Mutations in an antibody Fv modelled against a Devosia DUF2087 domain-containing protein

The target is a DUF2087 domain-containing protein from Devosia.

Target sequence (residues cited without a prefix): MTRTAVPLRVDDLSPFAKTLRHALTQHEGVPSHVELLNLIAKAAGFANYQHLRADAGTAGRLAAAAEPTPPADLSQVEKAARHFDAEGVLMSWPARLNLQTLSQWVFWSRIPPETVFSEREISELIRHWHDFGDHALIRRAMVDAKMLERTVDGREYRRIERAPPPELKPLLAHLAARVGA

Starting Fv (heavy chain H: and light chain L:, each numbered sequentially): VH: DVQLQESGPSLVKPSQTLSLTCSVTGDSITSNDWSWIRKFPGNRLEYMGYVSKRGFTDYNPSLKSRISITRDTSKNQYYLDLNSVTTEDTATYYCANDSLDYWGQGTLVTVSA VL: DIVLTQSPATLSVTPGNSVSLSCRASQSVEIGLHWYQQKSHESPRLLIKAASKLMSGIPSRFSGSGSGTDFTLSINSVETEDFGMYFCQQAFEDPLTFGGGTKLEIK

Predicted structure:
């Protein structure tokens, strides 16, 4: 059976290495192979190794089909990051809509995929991720942006699986590096 | 309620630095992002830039080499400095919060020899 | 920079009639568009944010619609206090930009 290579490209090596070293420092003993793959994926801005593998497979098929992925606009990454504190908590609702959207993608990346949440449960997650007391604003914004779906009765929420913008990966890597600092 | 008041000279000579003060009342200057906007003769509005509540600045690229926005948290004021002015900088200058929902009254600055 | 084009430049209307003001963006701003009123010798006043959200204290005869590149401010039954300049402003990305304005005047 032929193993498919899973490529990884890191847009900024320094924050990637800083995040990975911090995670290894927090780990008890030498991680297993599977654990190490997940730590590497997280340091590179993916939720886990399965997300990295799925993204790599998709990129390979799309590259064979035609079009390059646009590069990340790192100036927008820097502007968005200014709204988060050292712990990755959103400190203000950005006045620019594109930065609001990018901030919502950060929250999207933190929501476990394929998991059903009550309104209270999703609201508690959002409460932990910002400090200005308006989880309802953010929850509604994520539903309107099709990052969360909800049932008609509003009782169940689930993350919508979509390709995030190219800015998300370097933003996540930047925020993760702050935790080690 | 937040209130903003511009102050500074109404006449500046070409090549000098235009310096304006915005006094903020009803809110701490460290609680918001604060902006400068100007309106030219002929009703054209131009966003100039802001200083964030954490002290970061961002400027319209058209002004980047000439503009400085600073603040003094002890006076609850923030400032505009525009270097090397020409007659094309004649405008009414407004301070505002960066969401642009609270504006000062505006101050006309004429650049003339 | 995102260019906002307002039309018409001047709109003459008899009080009591309804009008629509247009703003078109050079690229999508999604719903990140605001509308301001500025009367003579006053500072701009925010009427509508995010394309359609009416600000507190603004009369319900004002409404906004649109998304992407095409936006409309509607005033039902214009009153004499409504005459003045109207500006659209995109809040999608830096630098923030304004339209050239529409002057609403008495016919």
């Amino acid at each position: 059976m032929t193993r498919t290579a899973v490529p990884l490209r890191v847009d900024d090596l320094s924050p990637f290495a800083k995040t990975l070293r911090h995670a290894l420092t927090q780990h008890e003993g030498v991680p297993s192979h599977v654990e190490l793959l997940n730590l590497i994926a997280k340091a590179a801005g993916f939720a886990n190794y399965q997300h990295l593998r799925a993204d790599a497979g998709t990129a390979g098929r799309l590259a064979a089909a035609a079009e390059p992925t646009p590069p990340a606009d790192l100036s927008q990454v820097e502007k968005a990051a200014r709204h988060f504190d050292a712990e990755g908590v959103l400190m203000s609702w950005p006045a620019r809509l594109n930065l609001q959207t990018l901030s919502q993608w950060v929250f999207w990346s933190r929501i476990p995929p394929e998991t059903v949440f009550s309104e209270r449960e999703i609201s508690e997650l959002i409460r932990h991720w910002h400090d200005f007391g308006d989880h309802a604003l953010i929850r509604r914004a994520m539903v309107d942006a099709k990052m969360l779906e909800r049932t008609v009765d509003g009782r169940e929420y689930r993350r919508i699986e979509r390709a995030p913008p190219p800015e998300l990966k370097p933003l996540l890597a930047h925020l993760a590096a702050r935790v080690g600092a | 309620d937040v209130q903003l008041q511009e102050s500074g000279p109404s006449l500046v000579k070409p090549s000098q630095t235009l310096s304006l003060t915005c006094s903020v009342t009803g809110d701490s200057i460290t609680s918001n992002d604060w902006s400068w906007i100007r309106k030219f003769p002929g009703n054209r509005l131009e966003y100039m830039g802001y200083v964030s509540k954490r002290g970061f600045t961002d400027y319209n690229p058209s002004l980047k080499s000439r503009i400085s926005i600073t603040r003094d948290t002890s006076k609850n004021q923030y400032y505009l400095d525009l270097n090397s002015v020409t007659t094309e900088d004649t405008a009414t200058y407004y301070c505002a919060n960066d969401s642009l929902d609270y504006w000062g009254q505006g101050t006309l600055v004429t650049v003339s020899a | 920079d995102i260019v906002l084009t307002q039309s018409p430049a001047t709109l003459s209307v008899t009080p009591g009639n309804s009008v629509s003001l247009s703003c078109r963006a050079s690229q999508s701003v999604e719903i990140g568009l605001h509308w301001y009123q500025q009367k003579s010798h006053e500072s701009p006043r925010l009427l509508i944010k995010a394309a359609s959200k009416l600000m507190s204290g603004i009369p319900s005869r004002f409404s906004g619609s649109g998304s992407g590149t095409d936006f409309t401010l509607s005033i039902n039954s214009v009153e004499t206090e409504d005459f003045g300049m109207y500006f659209c402003q995109q809040a999608f990305e830096d630098p923030l930009t304004f339209g050239g304005g529409t002057k609403l005047e008495i016919k």

None of these antibodies has been made or assayed, and all structures and binding effects are computed predictions.

The first mutant combines L:F92T and L:L96W in CDR-L3 and is expected to be a much weaker binder than the starting design, which serves as the template. In the template, L:F92 rests against L97 and N98 and forms a backbone hydrogen bond with N98, while L:L96 lies against R96. The mutant cannot be placed reliably on the target. Threonine offers less packing surface and tryptophan may crowd R96, but either mutation could be responsible.

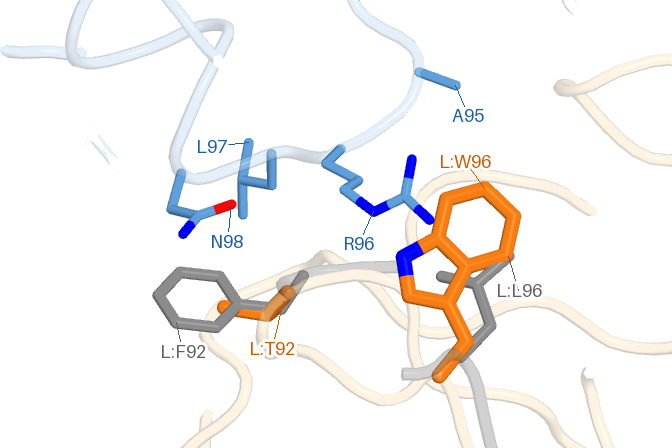
L:F92T and L:L96W near A95, R96, L97 and N98, with old side chains in gray, new ones in orange and target residues in blue. The close-ups each come from a single predicted structure, whose polar contacts are dashed; a bond that most other predictions lack is treated as absent in the text.

With H:S99A in CDR-H3 and L:G32N in CDR-L1, predicted binding is much weaker. The original residues only graze the target, H:S99 at A95 and L:G32 at L97, yet the mutant has no dependable binding mode. Such light contacts do not explain the loss, although the serine hydroxyl or the small size of glycine may matter to loop shape.

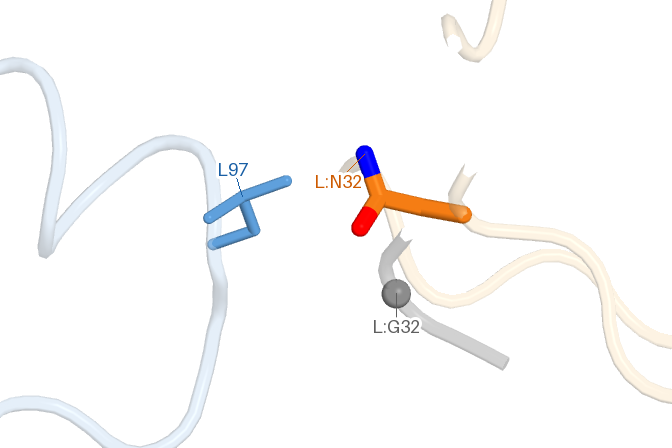
L:G32N beside target residue L97.

Pairing H:Y50G in CDR-H2 with H:S99R is expected to reduce affinity sharply. H:Y50 sits at the edge of contact with R82 and R96, and H:S99 is near A95. The mutant's position on the target is uncertain. Removing the ring may leave a gap, and the new arginine may fit poorly on a surface that already carries positive charge.

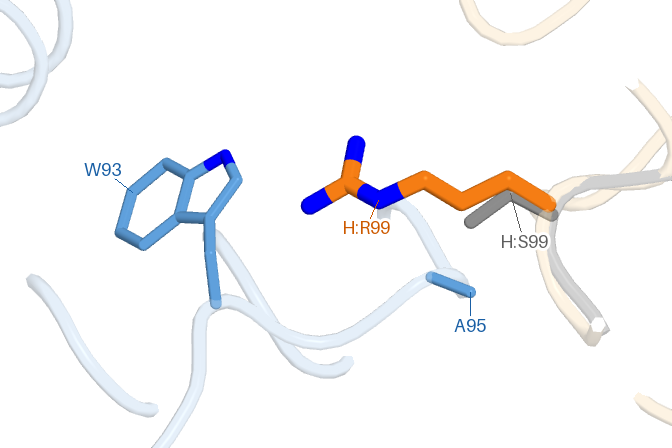
H:S99R with W93 and A95, the mutant overlaid on the template's pose.

The CDR-H2 mutations H:Y50D and H:D58Q leave predicted binding about the same. H:D50 forms a salt bridge with R96, which the tyrosine only brushed, while H:Q58 makes a hydrogen bond to K79 in place of the aspartate's salt bridge. One ion pair is gained and another lost, so the effects may cancel. The template stays as it is.

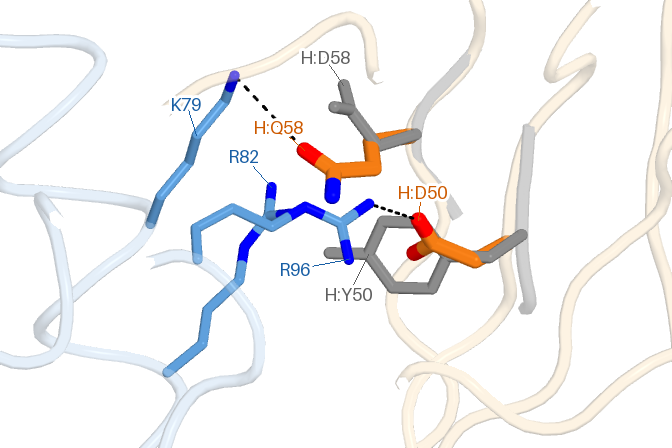
H:D58Q and H:Y50D with K79, R82 and R96.

A mutant carrying L:A91E and L:D94E in CDR-L3 is expected to be a far weaker binder. In the template, the backbone of L:A91 is hydrogen-bonded to that of L97, and L:D94 forms salt bridges with K79 and R96 while also lying against R96. No reliable complex emerges for the mutant. Acidic groups might seem suited to this basic patch, but both side chains grow longer and may no longer fit.

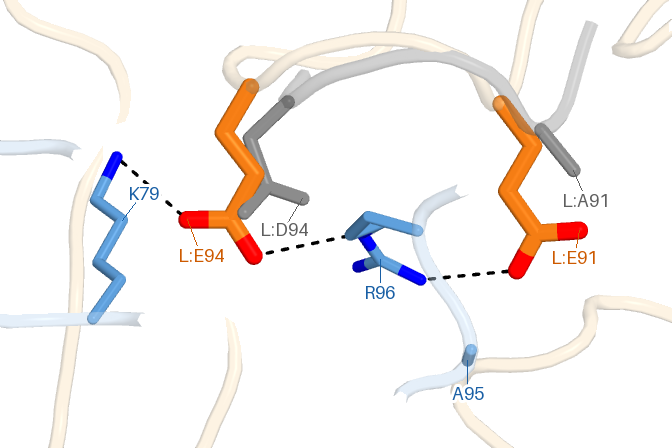
L:D94E and L:A91E near K79, A95 and R96.

Predicted binding is also much weaker with L:F92W and L:L96E. These mutations enlarge the ring that meets L97 and N98 and replace the leucine against R96 with an acid. The model finds no convincing placement, so there is no evidence that the glutamate pairs with R96. The template's fit may depend on the shape of one or both original side chains.

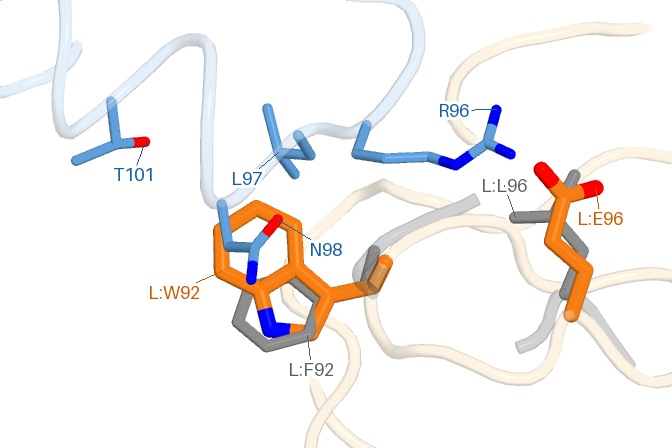
L:F92W and L:L96E with R96, L97, N98 and T101, the mutant overlaid on the template's pose.

Introducing two prolines, H:S99P and L:G32P, is expected to reduce affinity greatly. L:P32 sits more firmly against L97 than the glycine did, but H:P99 has no consistent target contact and the Fv shifts. H:F56 loses its packing on R82, L:A91 its backbone hydrogen bond with L97, and L:D94 its salt bridge with K79. These losses apparently outweigh the one local gain.

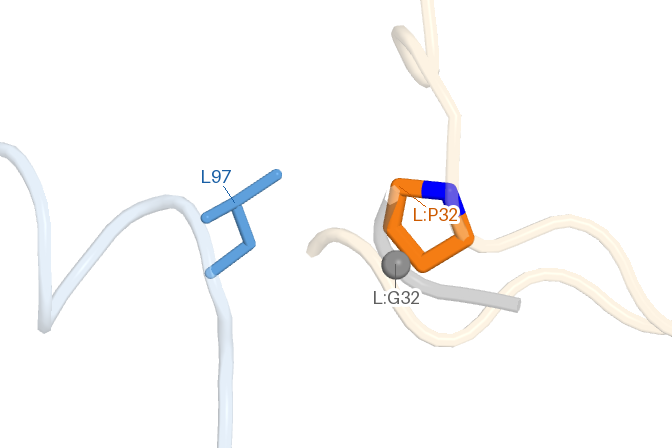
L:G32P beside L97.

The combination of H:K53R in CDR-H2 and L:E30Q in CDR-L1 is expected to enhance affinity. H:K53 lightly touches M91 and S92, whereas the arginine grazes only S92, and L:Q30 remains as marginal to L97 as the glutamate was. Elsewhere, H:R54 comes close to R178, a pairing of like charges. The contacts do not explain the improvement, and neither mutation can be credited alone. Both are carried forward in the new template.

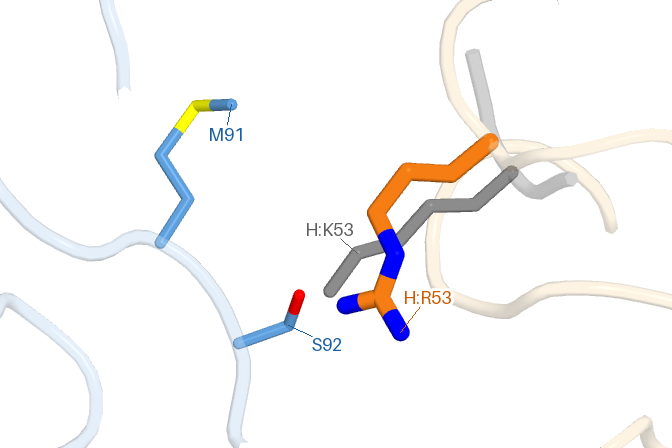
H:K53R near M91 and S92.

With H:D98N in CDR-H3 and L:G32R, the Fv is expected to be a much weaker binder. H:D98 forms a salt bridge with R96 that neutral asparagine cannot reproduce, and arginine adds a long, charged side chain where glycine just reaches L97. The mutant lacks a well-defined position on the target. Both changes make the Fv more positive opposite a basic surface, which may contribute.

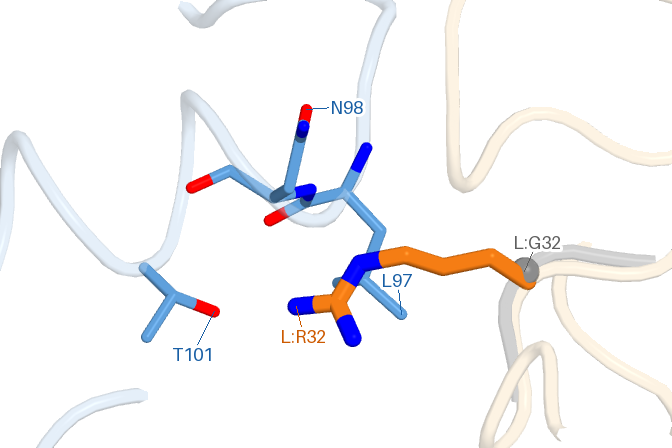
L:G32R with L97, N98 and T101, the mutant overlaid on the template's pose.

The single mutation H:F56E in CDR-H2 gives stronger predicted binding. Glutamate keeps the packing against R82 that phenylalanine provided, although it lies near the similarly charged E78. R82 also gains two hydrogen bonds, one from H:Y50 and one with the backbone of H:T57. Replacing the ring with a flexible acidic side chain may let R82 settle among these polar partners, even though no salt bridge to it is modelled. H:E56 joins the template.

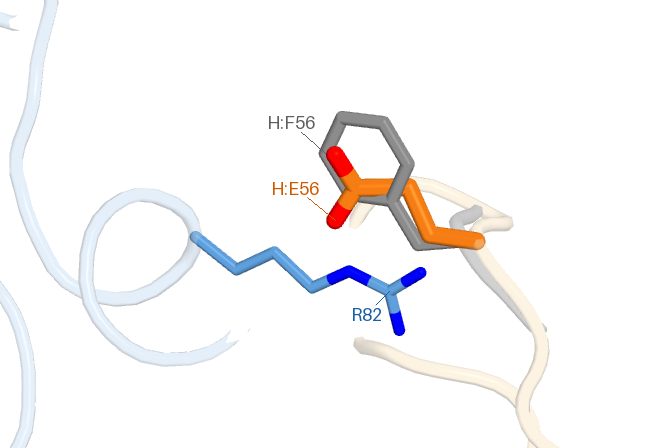
H:F56E beside R82.

On its own, L:A91D in CDR-L3 is expected to reduce affinity substantially. The backbone hydrogen bond with L97 survives, but the hydrogen bond from H:Y50 to R82 disappears. The like-charge approaches of H:R54 to R178 and H:E56 to E78 also vanish, evidently without compensating. These changes across the heavy chain suggest that a side chain larger than alanine disturbs how the whole Fv sits.

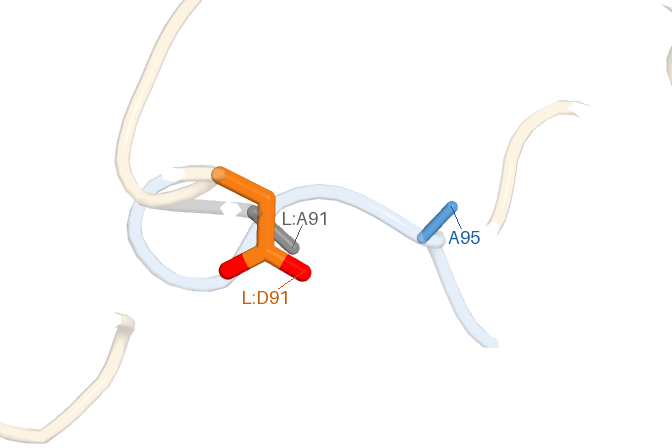
L:A91D near A95.

The mutant with H:R54K in CDR-H2 and L:E93T in CDR-L3 is expected to be a stronger binder. H:R54 hydrogen-bonds to the backbone of F84, rests on M91 and lies close to R178. Lysine keeps the M91 contact, bonds to the backbone of R82 instead and is no longer close to R178. L:T93 forms a hydrogen bond with N98, whereas the glutamate only skimmed R96 and N98. Reduced repulsion and the added bond could each help, and both mutations enter the template.

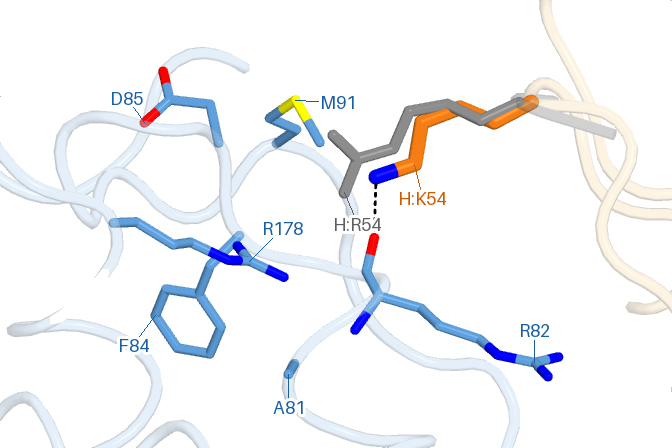
H:R54K with A81, R82, F84, D85, M91 and R178.

Predicted binding is far weaker with L:A91P. Alanine at this CDR-L3 position makes the backbone hydrogen bond with L97, and the proline mutant cannot be positioned with confidence. Proline adds bulk and restricts the backbone. Together with the aspartate and glutamate mutants, this suggests that the site has little tolerance for anything larger than alanine.

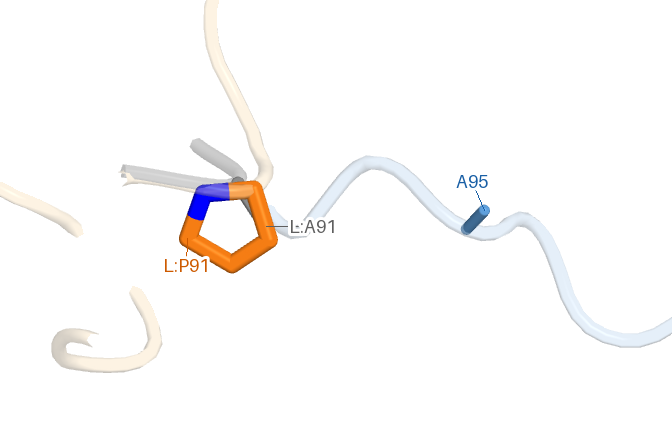
L:A91P near A95, the mutant overlaid on the template's pose.

Two charge-preserving mutations, H:E56D and L:D94E, are together expected to reduce affinity sharply. H:D56 still lies against R82 and is no longer close to E78. L:E94 keeps the salt bridges with K79 and R96 and now packs against both residues. The contacts do not account for so large a loss. Both mutants containing L:D94E fare badly, which hints that side-chain length matters there, but neither isolates it.

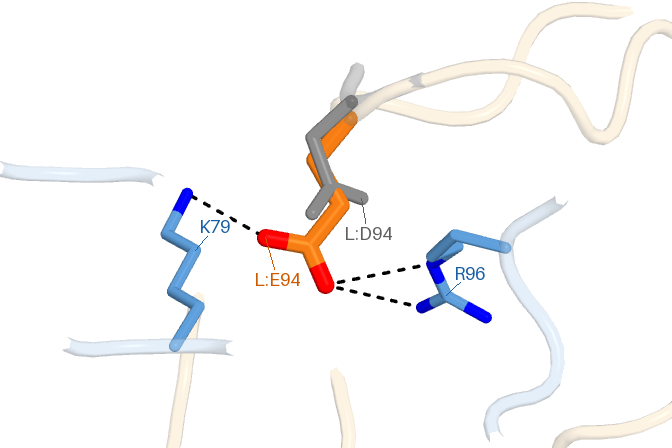
L:D94E with K79 and R96.

L:D94Q alone yields what is expected to be a much weaker binder. Glutamine is longer than aspartate and lacks the charge needed for the salt bridges with K79 and R96, and the mutant has no trustworthy binding mode. Given the glutamate mutants, the position probably needs both a negative charge and a short reach.

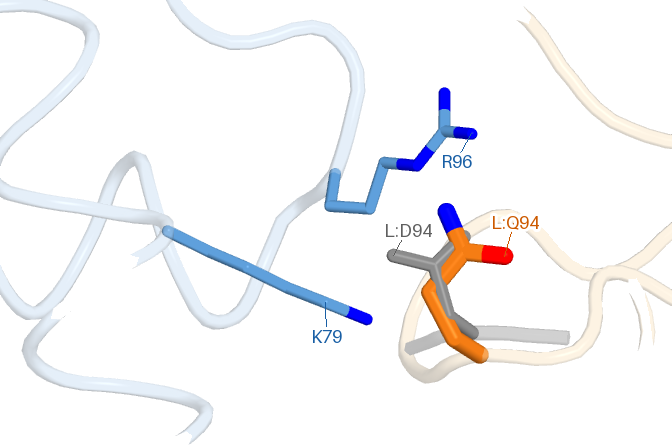
L:D94Q with K79 and R96, the mutant overlaid on the template's pose.

The best design overall carries H:K53R, H:R54K, H:F56E, L:E30Q and L:E93T. Its interface is modelled with confidence, and its predicted binding is much stronger than that of the starting Fv.

Final Fv: VH: DVQLQESGPSLVKPSQTLSLTCSVTGDSITSNDWSWIRKFPGNRLEYMGYVSRKGETDYNPSLKSRISITRDTSKNQYYLDLNSVTTEDTATYYCANDSLDYWGQGTLVTVSA VL: DIVLTQSPATLSVTPGNSVSLSCRASQSVQIGLHWYQQKSHESPRLLIKAASKLMSGIPSRFSGSGSGTDFTLSINSVETEDFGMYFCQQAFTDPLTFGGGTKLEIK

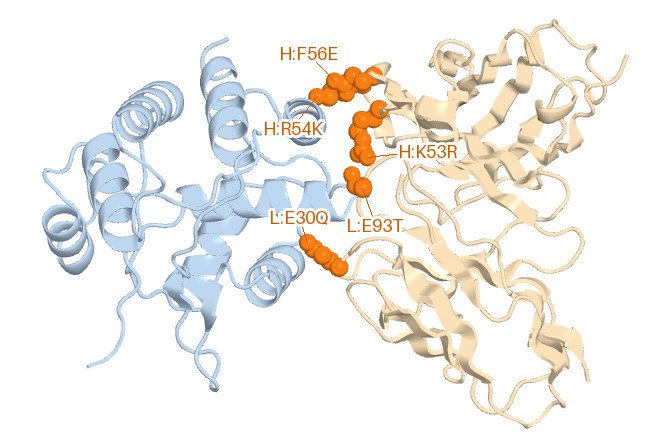
The whole final complex, with the target in pale blue, the Fv in pale orange and side chains that differ from the start as orange spheres.

Against this target, the predictions favor acidic and polar groups arranged around K79, R82 and R96. The loop residue R96 is held by salt bridges from H:D98 and L:D94, a hydrogen bond from framework residue H:Y47 and packing from L:L96. The helical K79 pairs with H:D58 and L:D94, and the short aspartate at L:94 is preferred to either replacement tried. R82 is better served by glutamate than by phenylalanine at H:56, supported by hydrogen bonds from H:Y50, H:T57 and H:K54, the last of which also rests on M91. At L97 and N98, the favored arrangement is a small alanine at L:91 and phenylalanine at L:92, both making backbone hydrogen bonds, with a short polar threonine at L:93.

The predictions argue most directly against enlarging L:A91 or replacing L:D94 with a neutral, longer side chain. They also favor leaving L:G32, L:F92, L:L96, H:D98 and H:S99 unchanged, although these positions are tested only in double mutants. Added negative charge is not favored everywhere on this basic surface, and it appears to help only where the side chain fits without displacing the surrounding contacts.